Engineer: The target is a DUF2188 domain-containing protein from Halieaceae, possibly just one domain of it: MTDVYVVRNQLGHYWGKGKAWADGSDPRSVARFRHEDEAVNTLFELSSRDIELRGEVLAVTLSERGEPQVTPSDHPLPQEPEEDDEDAAAASGEDALSS

The starting antibody Fv, with heavy (HC) and light (LC) chains each numbered sequentially, is: VH: DVQLQESGPSLVKPSQTLSLTCSVTGDSVTSSSWSWIRKFPGNRLEYMGYVGFFDITYYNPSLKSRISITRDTSKNQYYLDLNSVTTEDTATYYCANLIEFYWGQGTLVTVSA VL: DIVLTQSPATLSVTPGNSVSLSCRASQSVSNILHWYQQKSHESPRLLIKYATRLESGIPSRFSGSGSGTDFTLSINSVETEDFGMYFCQQENTPPNTFGGGTKLEIK

Predicted structure:
Amino acid sequence: MTDVYVVRNQLGHYWGKGKAWADGSDPRSVARFRHEDEAVNTLFELSSRDIELRGEVLAVTLSERGEPQVTPSDHPLPQEPEEDDEDAAAASGEDALSS
Amino acid sequence: DVQLQESGPSLVKPSQTLSLTCSVTGDSVTSSSWSWIRKFPGNRLEYMGYVGFFDITYYNPSLKSRISITRDTSKNQYYLDLNSVTTEDTATYYCANLIEFYWGQGTLVTVSA
Amino acid sequence: DIVLTQSPATLSVTPGNSVSLSCRASQSVSNILHWYQQKSHESPRLLIKYATRLESGIPSRFSGSGSGTDFTLSINSVETEDFGMYFCQQENTPPNTFGGGTKLEIK
């Protein structure tokens, strides 16, 4: 049964409620979408902002506490660069700064 | 912890634009989908639409091009604009987040000459 | 739009008895159906989400069943605080739609 949708990138990270990628270790941080179209449109916007993104929309179920049941990624989240280095734009960290 | 509160005029004249504000505390309006729902006299509920990430919107086709839902992340608010209202738009308007199931307390808007 | 038909429109019950409220969808909504209670001058209160999942803080006398097109909200041993309006809502197919409601009143 599909309860919600989530957006996952090529590193197994999930688009987060804070407009940043999360590794899935805390499901509360993962953004969830009721409607597949919203998730797809969100992935489209993310892809237009990051040409390296290879993402997907996943249908997942909610736990009894109402959290998305996602597989945490083994891949570490990118460290935010300390310098004014624009080529760090993989980055969920840069998106967090822009907010 | 999360609270949603509608505000705006309680009386709007026909043909004007109905404009409402939802103030959100305890969560950020920058995240998941933020909705408007209305309840007509006679207990009929109608889903109006949402705004989500990157200002992606969905609007109920029944409202056609009359509806606009926007947000201001610096104020942690989101808004409903409904153009060209008629007496048939008289309803109690709720802001809501239907992912997390948060509801505002509702505000009655009467459309009358 | 998916039409949700709730029956009965009004249900009169003596406190202590059990009731079942019906919601029928015009096409399958999978399990993406929620039940709300709404009392006069209040916002909707979520009771059951995803057809069968009891919301935290809701008394266990409430339960939901069904999937697809036929859904039931059951209230075991109705208490006086349970009187009011009950609505079902589907979120499977946009636009989200609501049923017309069942009024639960004291017999």

What is the site like?

Analyst: All structures and binding changes here come from computation, not experiment. The target offers a helix running through D37, E38, T42, E45, L46 and R49, a strand carrying W15, and a loop from A31 to H35. HC F53 and F54 flank target W15, while HC E100, LC R53 and LC E91 form salt bridges nearby.

Engineer: The starting design is our reference. What does HC I99L do in CDR-H3?

Analyst: Predicted binding is improved, and this becomes the reference. Leucine keeps isoleucine's contacts with target R32 and R34 but leaves F33, while HC F53 picks up target K17. Moving the branch away from the backbone may suit this loop, though the contacts give no clear reason.

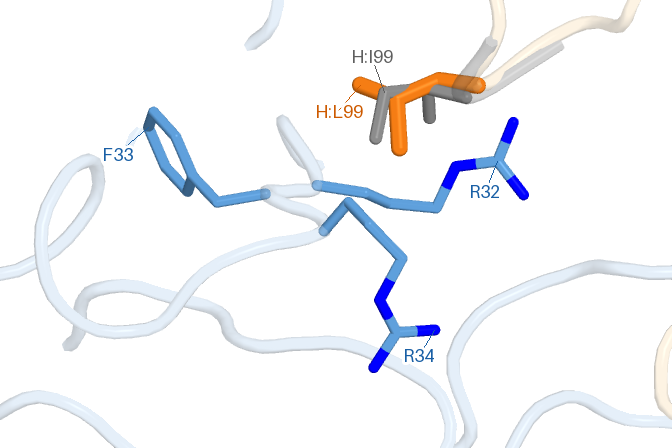
HC I99L beside target R32, F33 and R34, with the old side chain gray, the new one orange and target residues blue. In every panel, a dashed line is a polar contact in that particular model; the discussion ignores those that don't recur across predictions.

Engineer: And HC Y58D, in CDR-H2?

Analyst: Computed binding goes down, so tyrosine stays. Neither residue holds a lasting contact with the target. Elsewhere, hydrogen bonds to target E38 shift from HC S33 to HC S32 and Y50, and HC F54 loses target W15, suggesting an indirect effect.

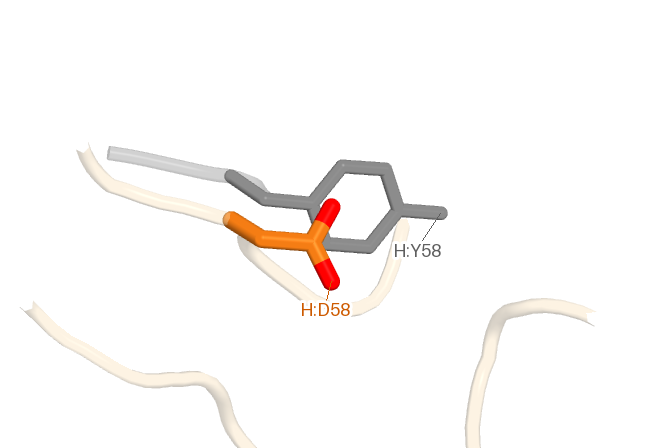
HC Y58D, with no target residue near enough to draw.

Engineer: What about LC I32R, in CDR-L1?

Analyst: It is strongly disfavored by the calculation. Isoleucine only grazes target T2, D3 and R34, and with arginine the complex cannot be modelled reliably. A long, positive side chain may fit poorly near target R34.

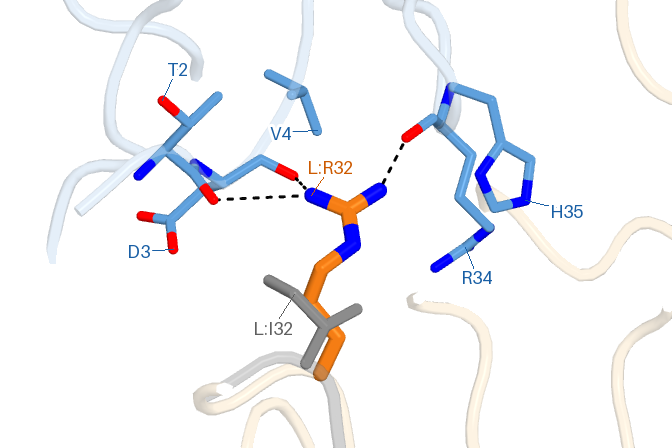
LC I32R near target T2, D3, R34 and H35.

Engineer: The next round combines HC G26N, Y50H and F53S with LC N31W.

Analyst: Predicted binding is greatly reduced, and no dependable arrangement emerges. In the reference, HC G26 has no regular partner, HC Y50 meets target E38, and LC N31 meets target M1. HC F53 lies against target W15, K17, K19, A31 and F33. Losing that ring is a plausible cause, but the changes cannot be separated.

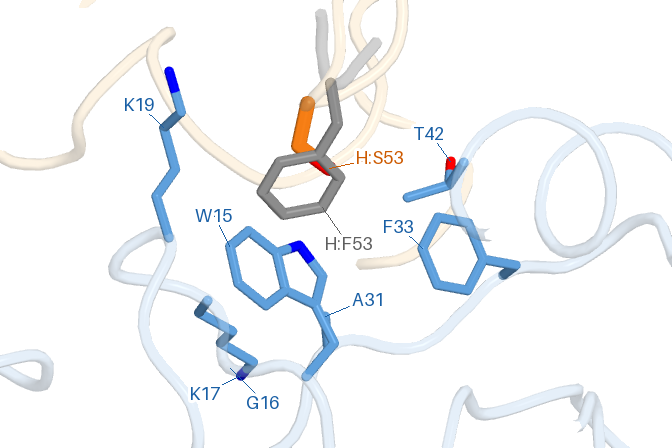
HC F53S, overlaid on the reference pose, near target W15, K17, K19, A31 and F33.

Engineer: How does LC P94K fare in CDR-L3?

Analyst: This is expected to be a stronger binder, and it takes over as the reference. Lysine keeps proline's contact with target H35 and adds a salt bridge to D37. That charge pairing probably outweighs the contacts HC F53 loses with target K17 and K19.

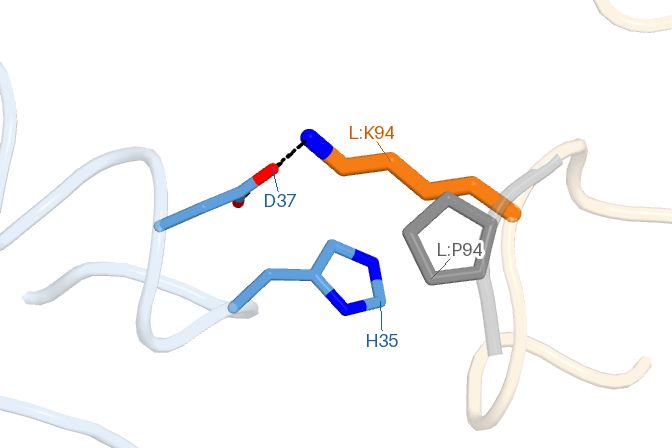
LC P94K beside target H35 and D37.

Engineer: What follows from HC S31D, in CDR-H1?

Analyst: Predicted binding is essentially unchanged, so serine stays. Aspartate still rests against target K17 and adds a hydrogen bond to the G18 backbone, but HC E100 loses its salt bridge to target K17. Gain and loss may cancel.

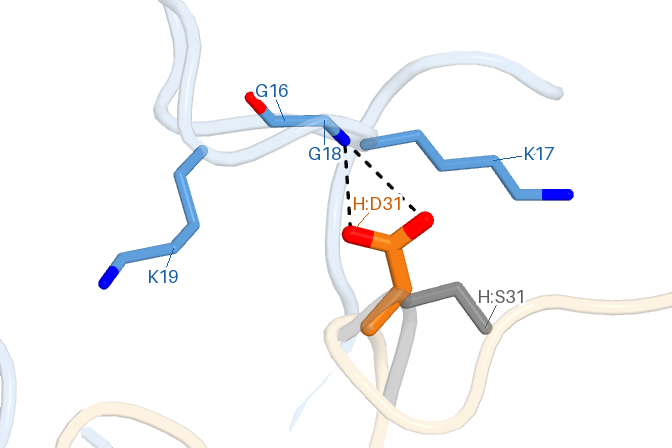
HC S31D beside target K17, G18 and K19.

Engineer: And HC I56L, in CDR-H2?

Analyst: Computed binding holds about level, and the reference stands. Isoleucine touches target N41, T42 and E45, and leucine retains N41 and E45. This stretch of helix seems to accept either shape.

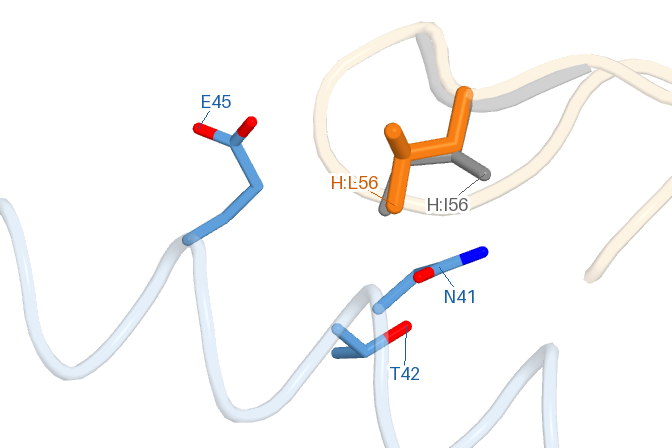
HC I56L against target N41, T42 and E45.

Engineer: Now take HC S33N and L99V with LC N31V and K94R.

Analyst: The calculation heavily disfavors this set. HC N33 lacks serine's hydrogen bond to target E38, HC V99 bonds to target R32 through its backbone but leaves R34, and LC V31 scarcely reaches target M1. LC R94 bridges both target D37 and E38, so an extra salt bridge does not guarantee a better design. No single change can be blamed.

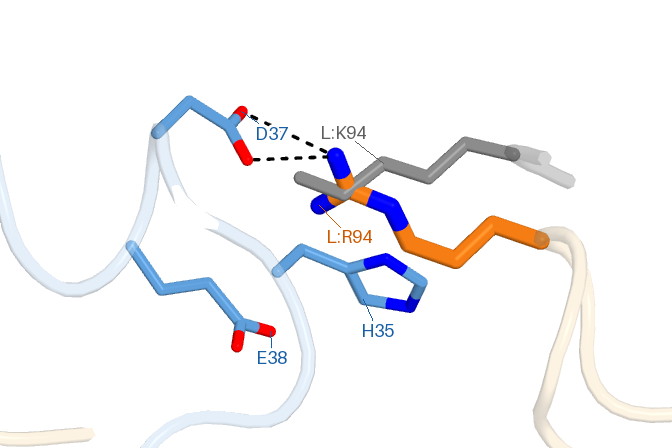
LC K94R beside target H35, D37 and E38.

Engineer: What does HC F54W do in CDR-H2?

Analyst: Computed binding drops sharply. Tryptophan touches the same target residues as phenylalanine: W15, T42, E45, L46 and R49. However, HC T30, S33 and I56 lose contacts with target K19, E38 and T42, respectively. The larger ring may push its neighbors out of place.

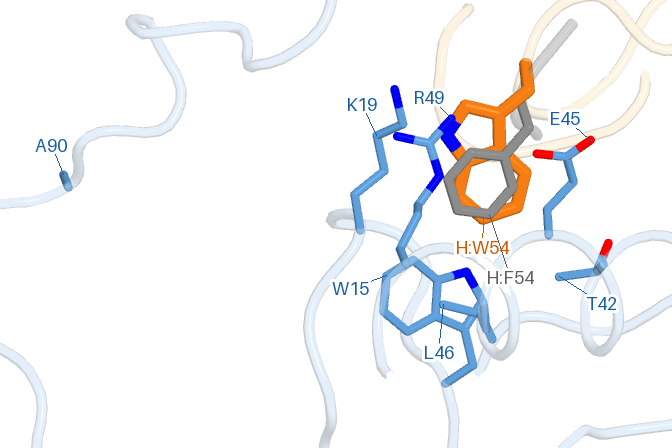
HC F54W among target W15, T42, E45, L46 and R49.

Engineer: What about HC S31Y and L99Q with LC R53H and K94R?

Analyst: A much weaker binder is expected, with no trustworthy model of the complex. In the reference, HC S31 meets target K17, HC L99 meets target R32 and R34, and LC K94 pairs with target D37. LC R53, in CDR-L2, bridges to target D3 and hydrogen-bonds to the L62 and S63 backbone. Histidine, shorter and mostly neutral, probably cannot do both, though any of the changes could contribute.

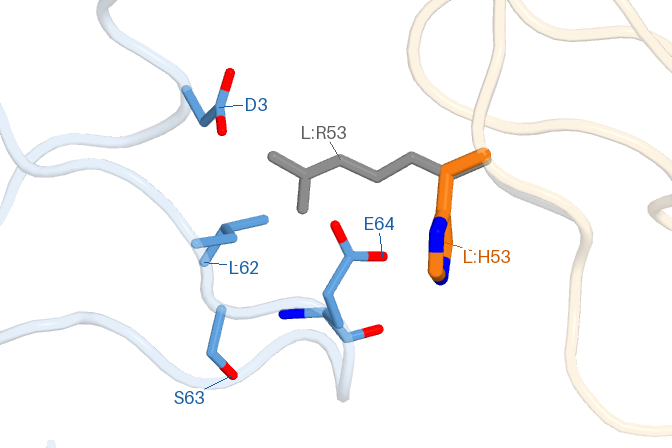
LC R53H, overlaid on the reference pose, near target D3, L62, S63 and E64.

Engineer: And HC F54N?

Analyst: Predicted binding falls steeply, and the antibody's placement becomes uncertain. Small, polar asparagine probably cannot cover the surface that phenylalanine occupies between target W15 and the helix.

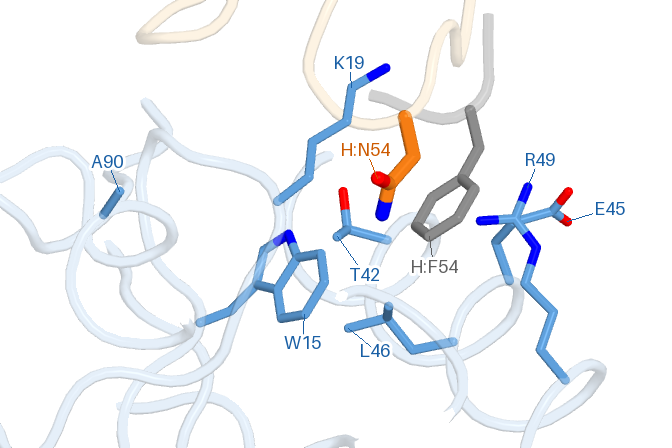
HC F54N near target W15, T42, E45, L46 and R49.

Engineer: How about HC F54I?

Analyst: This too is strongly disfavored by the calculation, again without a reliable fit. Isoleucine is hydrophobic but branched rather than flat. Together with tryptophan and asparagine, it suggests that the spot beside target L46 needs phenylalanine's size and shape.

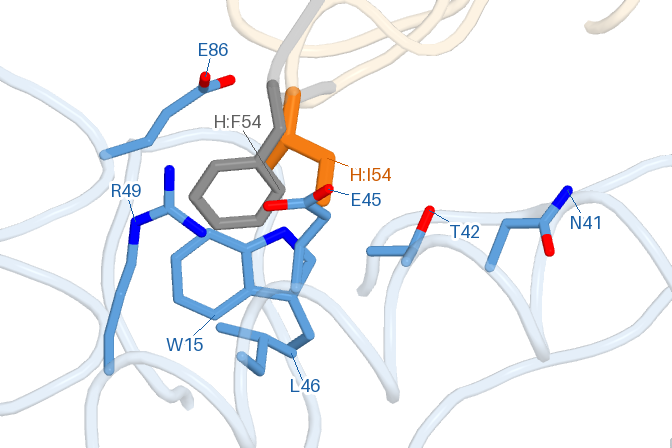
HC F54I, overlaid on the reference pose, near target W15, T42, E45, L46 and R49.

Engineer: The next round brings HC T30S, Y50K, I56L and E100D.

Analyst: Computed binding goes up, and all are carried into the new reference. HC K50 replaces tyrosine's simple contact with a salt bridge to target E38, which LC K94 now also pairs with, while HC S33 loses its bond there. HC S30 and L56 keep their predecessors' partners, and HC D100 holds target R32 but releases K17. Positive charge around target E38 is a plausible explanation, but only I56L appears alone elsewhere, where it makes little difference.

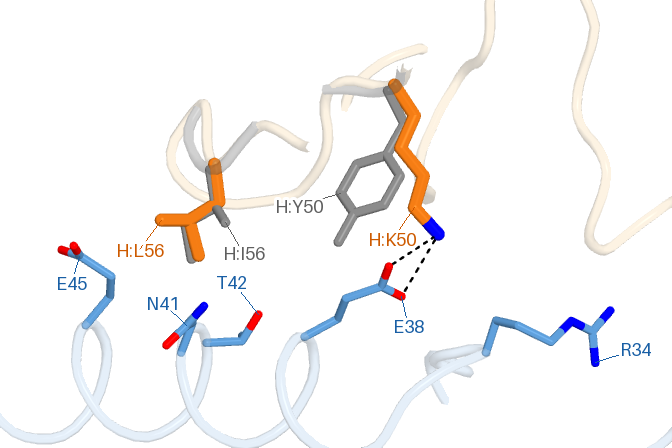
HC I56L and Y50K beside target E38, N41, T42 and E45.

Engineer: What happens with LC H34R, in CDR-L1?

Analyst: Predicted binding is reduced, so histidine stays. It just brushes target R34, whereas arginine puts a positive charge close to that residue, and LC Y50 stops resting against it. Repulsion is the likely cause.

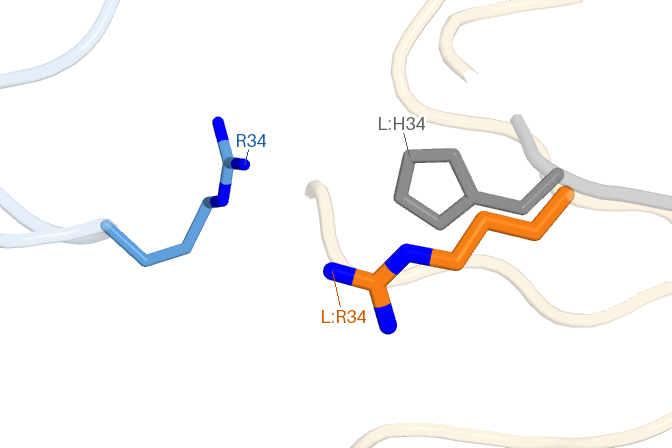
LC H34R beside target R34.

Engineer: And HC S30R and L99T with LC K49R and E91K?

Analyst: This is expected to be a far weaker binder, and its position on the target is unresolved. In the reference, HC S30 touches target K19, HC L99 holds target R32, and framework residue LC K49 skims target E64. LC E91 forms a salt bridge with target R34. Both S30R and E91K put positive charge beside positive target residues, which may hurt, but neither is isolated.

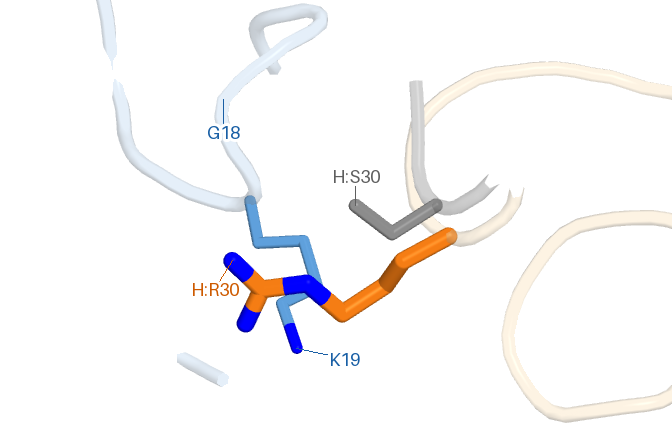
HC S30R, overlaid on the reference pose, near target G18 and K19.

Engineer: Which design comes out best overall?

Analyst: The one carrying HC T30S, Y50K, I56L, I99L and E100D with LC P94K. Its interface is confidently modelled, and its predicted binding is greatly improved over the start: VH: DVQLQESGPSLVKPSQTLSLTCSVTGDSVSSSSWSWIRKFPGNRLEYMGKVGFFDLTYYNPSLKSRISITRDTSKNQYYLDLNSVTTEDTATYYCANLLDFYWGQGTLVTVSA VL: DIVLTQSPATLSVTPGNSVSLSCRASQSVSNILHWYQQKSHESPRLLIKYATRLESGIPSRFSGSGSGTDFTLSINSVETEDFGMYFCQQENTKPNTFGGGTKLEIK

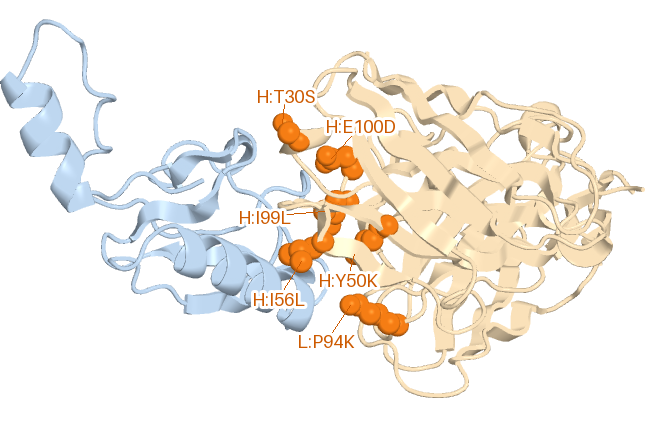
The final complex, with the target pale blue, the binder pale orange and side chains that differ from the start as orange spheres.

Engineer: So what does this target want from a binder?

Analyst: The predictions favor phenylalanine at HC 54 against the target helix, with HC F53 covering target W15, A31 and F33. They favor leucine at HC 99 beside target R32, and accept leucine or isoleucine at HC 56.

Around that core, they favor complementary charges. Lysine at LC 94 faces target D37 and E38, and the best design also has HC K50 at target E38, LC R53 at target D3, HC D100 at target R32 and LC E91 at target R34, though those pairings are not tested singly.

They argue against larger, polar or branched replacements for HC F54, aspartate at HC 58, and arginine at LC 32 or 34, close to the target's own R34.